Designing a minibinder against SdhE

The target is the bacterial FAD assembly factor SdhE: MPQPETSERRKRLLHRSRYRGCLEADILLGRFAAAHLPAFDDRLLDQFEALLEEPDVDILAWVTGRLPVPARHDNDVMHLLRRFRPAG

The starting design is a 66-residue minibinder: SGDDPDVDLFAALLYELFPPDADPSPEEIRRAVKRLRERKRGGPPSFFSDDKVDAAVDLYVERRAQ

Co-folded model of the target and the binder:
């Protein structure tokens, strides 16, 4: 059920993903958002938006396995992100 | 070595920094990464250690040379 406001929300989330100020997070989250946001429903958009509120160093630690994923982010978006490889 | 998640992830990110028709040397890649990390993060600590970055650059160059 895509709507114009959801399209604008996806554009804003893509921008937030690409321009975080940390090189590694910009690339990882920007590529992930570009690949996945078009297909996210509102539930997945909510999960992704909540993740983007976290500091980049924590997100990267969860993705690489340096730290366990906290329960509040143990969700479908995190599972997709941990499997995501931008180049291959 | 080949299964280090930090090295694997950073090597994958390097494909986004250099287009497929670029042919940067390892030194050019390391210099570019250093400049980008300094401009964006304002200094240490970096999430990926210098050793992990060095290993990722070598892995990327090896993959591109195939």
């Amino acid at each position: 059920m895509p709507q114009p406001e959801t399209s604008e929300r996806r554009k804003r989330l893509l921008h937030r993903s690409r321009y975080r100020g940390c090189l590694e997070a910009d690339i990882l989250l920007g590529r992930f958002a570009a690949a996945h946001l078009p297909a996210f429903d509102d539930r997945l958009l909510d999960q992704f938006e909540a993740l983007l509120e976290e500091p980049d160093v924590d997100i990267l630690a969860w993705v690489t396995g340096r730290l366990p994923v906290p329960a509040r982010h143990d969700n479908d978006v995190m599972h997709l992100l941990r499997r995501f490889r931008p180049a291959g | 070595s080949g299964d280090d998640p930090d090295v694997d992830l950073f090597a994958a990110l390097l494909y986004e920094l250099f287009p497929p028709d670029a042919d940067p040397s390892p030194e050019e890649i390391r210099r570019a990464v250093k400049r980008l990390r300094e401009r964006k993060r304002g200094g240490p600590p970096s999430f990926f250690s210098d050793d992990k970055v060095d290993a990722a650059v070598d892995l990327y160059v090896e993959r591109r040379a195939q």

In the starting model, the binder's first helix lies across target E24, I27 and L28, with its acidic side chains reaching target R31, R66 and R85. The second helix covers target L23 and offers basic groups to target E24 and D26. A binder loop sets F47 and F48 against the target surface around L60 and T64.

All structures and outcomes here are computed, so they are plausible predictions that no measurement has checked. Each trial mutates the parent, meaning the best design so far.

Trial 1. F10->Y and E16->D, both in the first helix, give a better predicted binder. Y10 keeps the ring's contact with target E24 and adds a hydrogen bond to it. D16, though shorter than glutamate, still touches target I27 and forms the salt bridge with target R31. Binder F48 also trades target T64 for L60. Either mutation could be responsible, and both are carried forward.

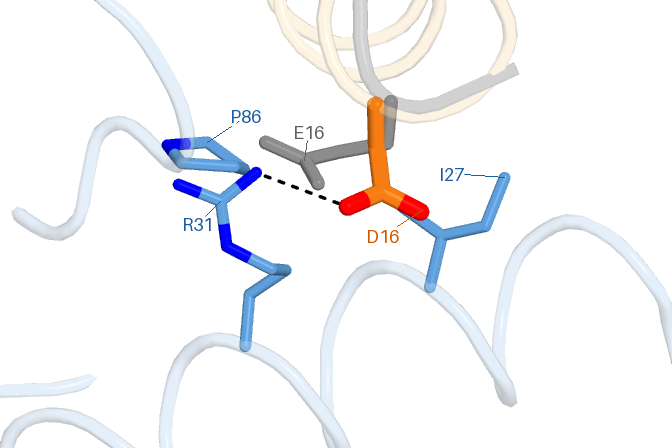
E16->D beside target I27, R31 and P86, with the old side chain gray, the new one orange and target residues blue. These views use one predicted model apiece and draw its polar contacts as dashes; only those that persist from model to model count as bonds in the text.

Trial 2. With Y10->F and L13->Y, the modelled interaction gets much weaker. In the parent, L13 rests among target E24, I27, L28 and P86, while Y10 hydrogen-bonds to E24. The variant cannot be placed reliably on the target. A tyrosine may crowd the leucine's site, and phenylalanine lacks the hydroxyl at position 10, but this pair cannot separate those effects.

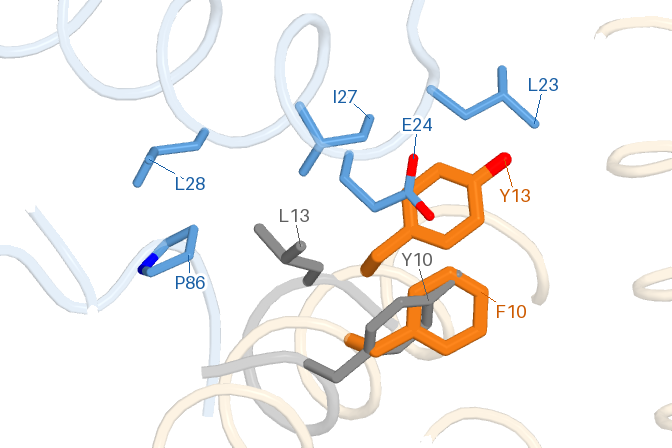
L13->Y and Y10->F with target L23, E24, I27, L28 and P86.

Trial 3. F47->W, in the loop, is a large predicted loss. The phenylalanine nestles against target V57, L60, A61 and R66, with a backbone hydrogen bond to R66. Tryptophan keeps L60 and R66 and reaches T64, but gives up V57, A61 and the hydrogen bond. Binder F48 also comes off target L60. The bigger ring probably cannot settle into the same hydrophobic patch.

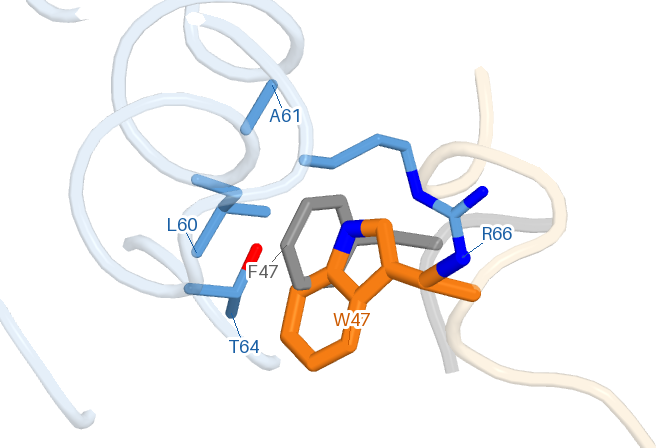
F47->W near target L60, A61, T64 and R66, with the old binder laid onto the new pose.

Trial 4. D16->L makes a much poorer predicted binder. The aspartate lies against target I27 and pairs with the charge of target R31, whereas the leucine variant has no dependable modelled arrangement. Leucine might suit I27, but it offers the arginine no countercharge, which is a likely reason for the loss.

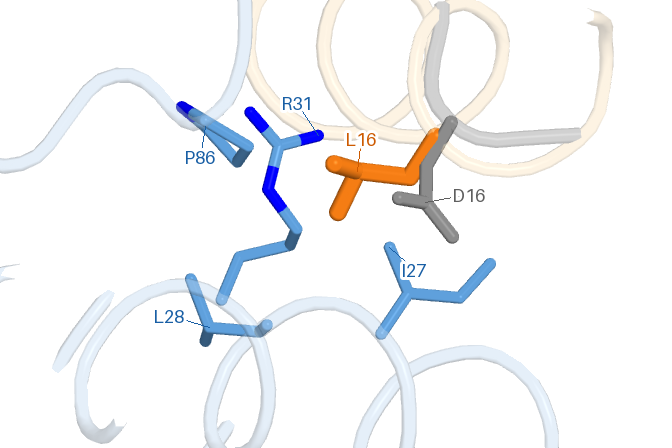
D16->L near target I27, L28, R31 and P86, with the variant laid onto the parent's pose.

Trial 5. Y15->F, in the first helix, brings a predicted gain. Both rings touch target A87, so the contacts do not explain the difference. Dropping the hydroxyl may simply suit this small nonpolar neighbor. F15 joins Y10 and D16 in the new parent.

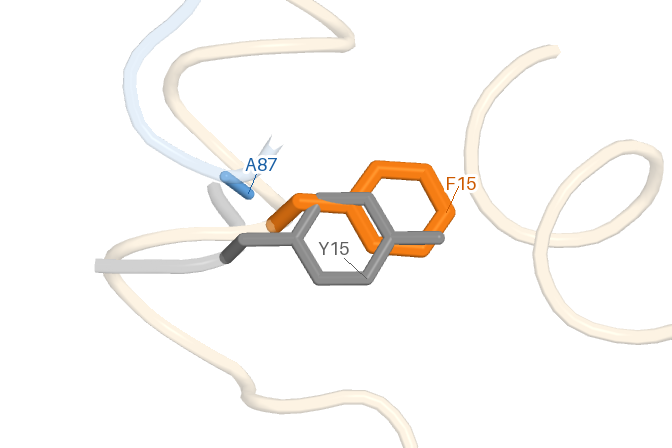
Y15->F next to target A87.

Trial 6. F48->I, in the loop, leaves the modelled interaction much weaker. In this parent the ring spans target E24, L60 and T64, but isoleucine only grazes E24. The disturbance spreads: binder Y10 loses its hydrogen bond, F47 leaves target V57, and L9 shifts from target R85 to T64. New contacts, including a hydrogen bond from binder S46 to target E24, do not compensate. The ring appears to help hold the surrounding interface in place.

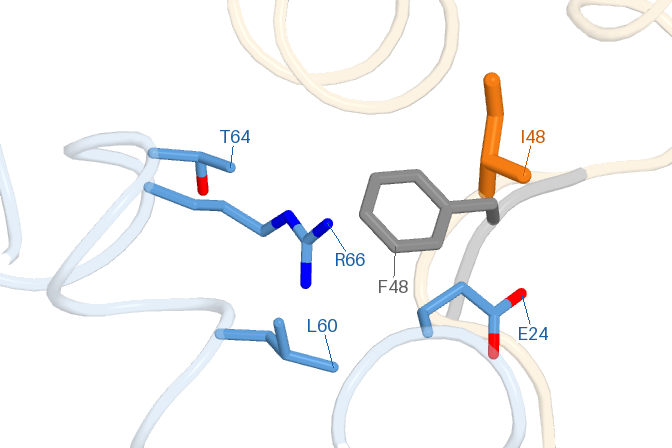
F48->I with target E24, L60, T64 and R66.

Trial 7. D16->A and L36->F together cause a large predicted loss. A16 touches target P86 and has a backbone hydrogen bond to target R31, but the salt bridge and the contact with target I27 are gone. In the second helix, F36 meets target L23 as the leucine did, and elsewhere binder L9 loses target L28. The missing charge is the natural suspect given trial 4, though the bulkier F36 may contribute.

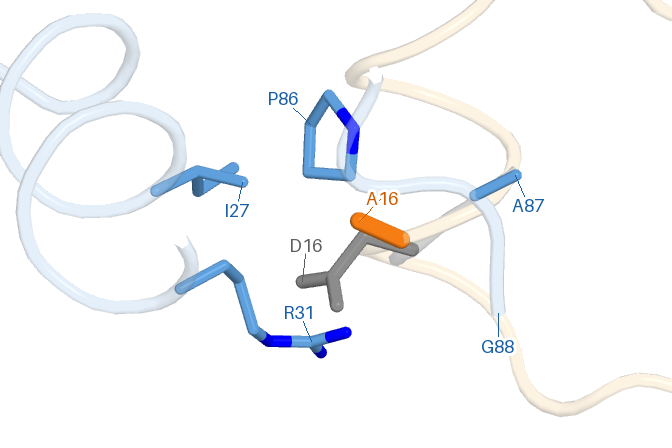
D16->A with target I27, R31, P86, A87 and G88.

Trial 8. Y10->I with L17->V yields a much poorer predicted binder. The parent's Y10 hydrogen-bonds to target E24, and its L17 leans on target I27. The variant's placement is too uncertain to read contacts from. Both replacements are smaller and beta-branched, so they could shorten the reach of the first helix's side chains and destabilize it, and isoleucine cannot supply the hydrogen bond.

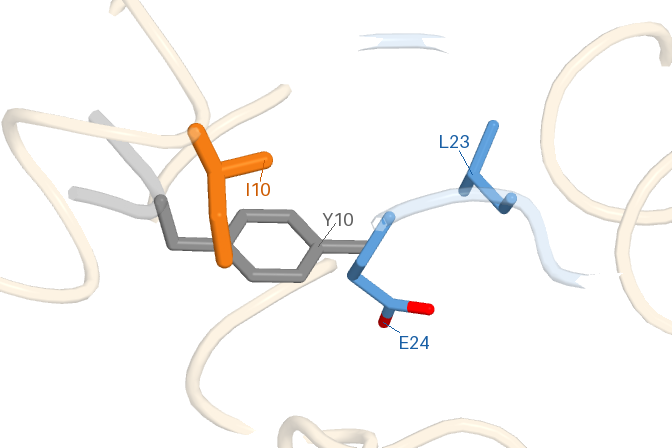
Y10->I beside target L23 and E24.

Trial 9. With D4->P and P24->L, both in loops, the modelled interaction gets stronger. Neither position makes a lasting contact with the target before or after, although binder D6 and F47 now both touch target T64. The effect is presumably indirect, perhaps through loop shape or a stiffer entry into the first helix, and cannot be assigned to either mutation. Both pass into the parent.

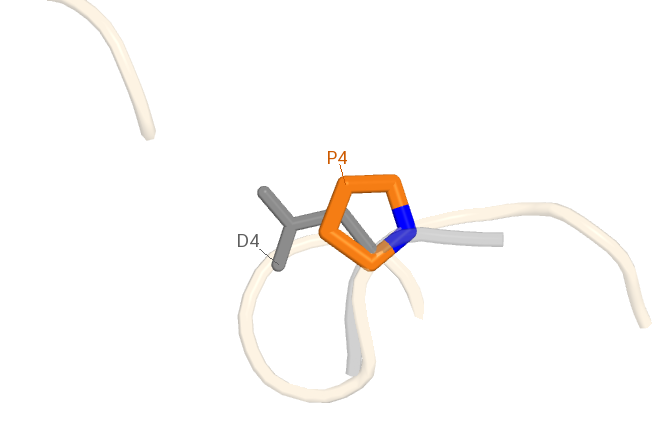
D4->P, with no target residue close enough to be drawn.

Trial 10. A12->S and R39->E leave predicted binding about the same. In the first helix, serine touches target R85 as alanine did. Position 39, in the second helix, has no persistent target contact with either charge. Binder D16 slips off target P86 at little apparent cost, and the parent is kept.

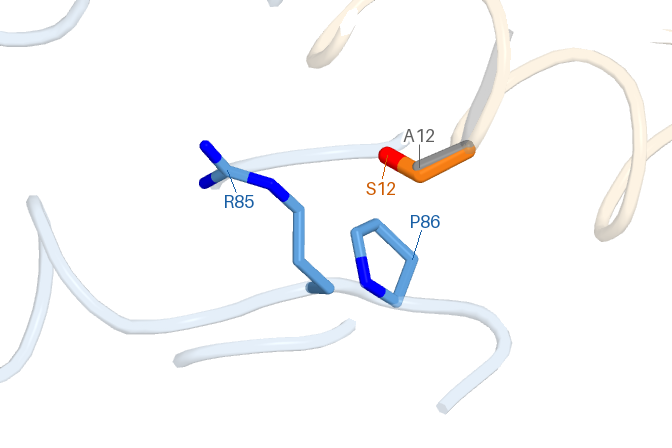
A12->S beside target R85 and P86.

Trial 11. A12->S alone makes no appreciable difference to the modelled interaction. The contact with target R85 persists, suggesting that either small side chain fits. This also implies that R39->E was roughly neutral in trial 10. The parent retains A12.

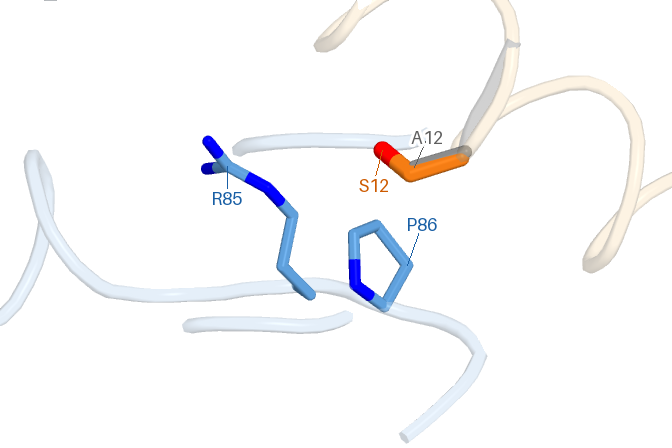
A12->S with target R85 and P86.

Trial 12. P5->A, at the start of the first helix, is a predicted loss. The proline ring sits against target T64, which alanine hardly reaches. Binder K52 also ends up near target R66, bringing like charges together. Both the reduced contact and this repulsion may contribute.

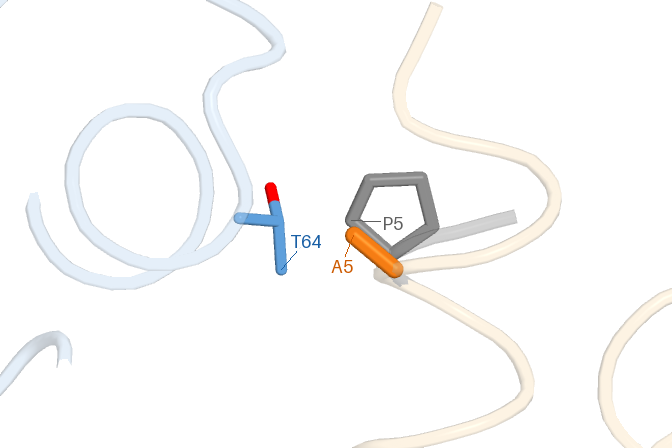
P5->A next to target T64.

Trial 13. F48->W produces a much poorer predicted binder. Tryptophan stays against target E24 and adds hydrogen bonding to it, but abandons target L60. Its neighbor in the binder, F47, loses target A61 and T64 and its backbone hydrogen bond to target R66. Taken with the isoleucine result, this suggests that the loop depends on phenylalanine's particular size and shape.

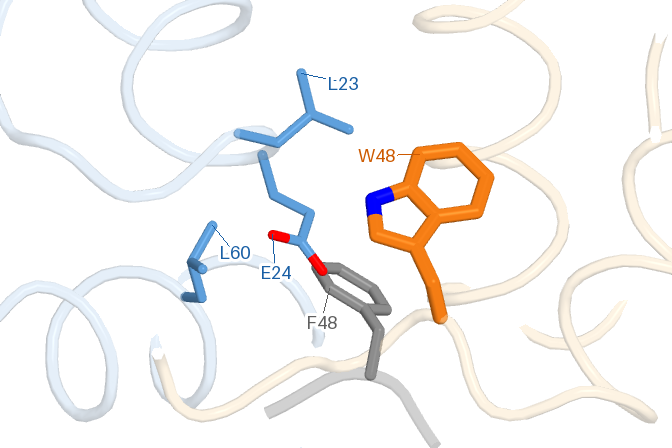
F48->W with target L23, E24 and L60.

Trial 14. L13->E and F15->A make the modelled interaction much weaker. In the parent, L13 contacts target E24, I27, L28 and P86, and F15 now lies against target G88. No trustworthy complex emerges for the variant. Putting a carboxylate among hydrophobic residues and beside target E24 is probably costly, though removing the ring at position 15 could also matter.

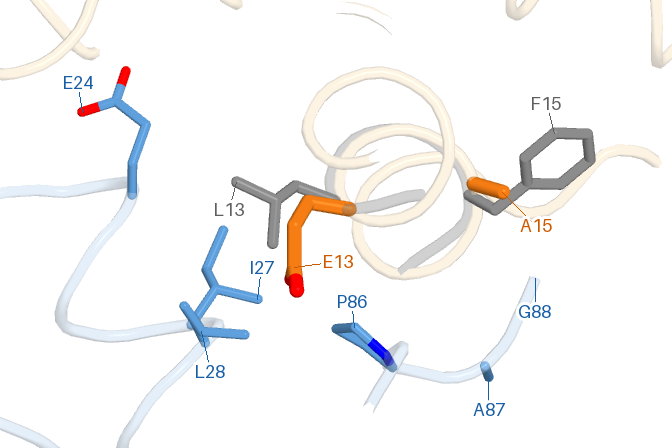
L13->E and F15->A near target E24, I27, L28 and P86 to G88, with the variant laid onto the parent's pose.

Trial 15. L13->Q on its own is a large predicted loss. Glutamine still touches target E24 and I27 and hydrogen-bonds to the E24 backbone, but it lets go of target L28 and P86. Binder D16 loses P86 too. Even without a charge, a polar side chain seems a poor substitute for leucine's hydrophobic fit.

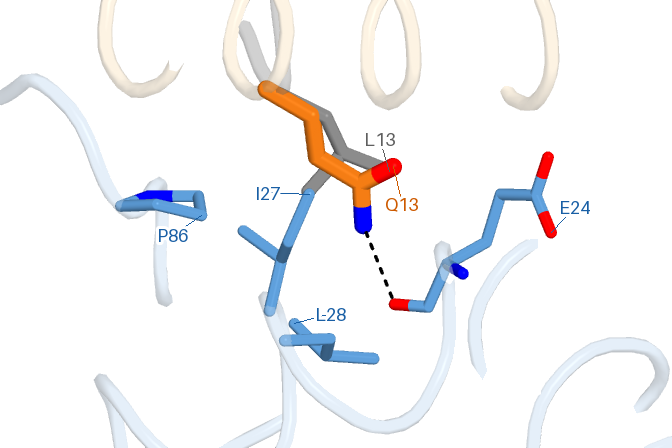
L13->Q among target E24, I27, L28 and P86.

Trial 16. Y10->F, a return to the starting residue, gives a much poorer predicted binder. The ring remains against target E24 but the hydrogen bond disappears, while binder D16 loses target P86 and binder F48 loses target L60. Since only the hydroxyl is removed, this isolates its value in the parent and suggests that it contributed to the gain in trial 1.

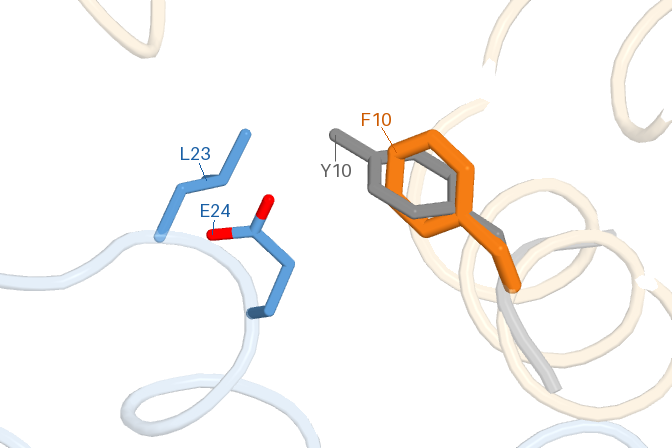
Y10->F beside target L23 and E24.

The best design overall is the one from trial 9, a far better predicted binder than the start. It carries D4->P, F10->Y, Y15->F, E16->D and P24->L.

Its sequence is: SGDPPDVDLYAALLFDLFPPDADLSPEEIRRAVKRLRERKRGGPPSFFSDDKVDAAVDLYVERRAQ

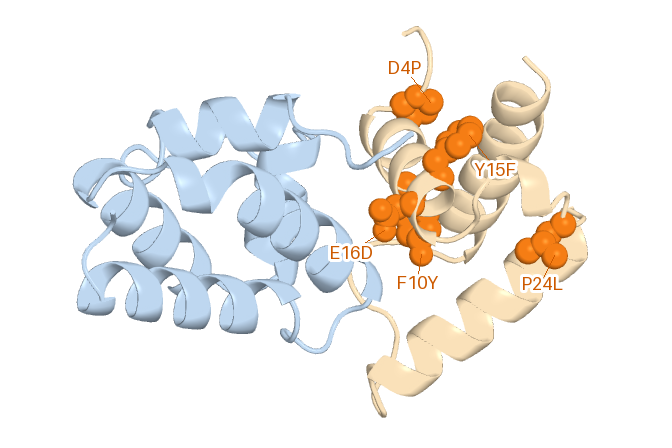
The whole final complex, with the target pale blue, the binder pale orange and side chains that differ from the start as orange spheres.

Against SdhE, the predictions favor closely fitted hydrophobic side chains bordered by specific polar partners. On the binder's first helix, that means leucine at 13 against target I27 and L28, tyrosine at 10 to hydrogen-bond with target E24, and an acid at 16 for target R31. Proline is preferred to alanine at 5, beside target T64, and phenylalanine to tyrosine at 15. In the loop, phenylalanines at 47 and 48 best suit the target surface around L60.

The modelled interface also pairs binder D6, D8, R37 and K40 with target R66, R85, E24 and D26, respectively, although no trial tests these salt bridges. Binder positions 12 and 39 tolerate the substitutions tried, and P4 with L24 is favored as a pair despite making no direct contact.

The predictions argue against a polar residue at binder position 13, losing the hydroxyl at 10 or the charge at 16, tryptophan at 47 or 48, and isoleucine at 48. At positions 13 and 48 especially, they favor keeping the hydrophobic fit over trading it for a new hydrogen bond.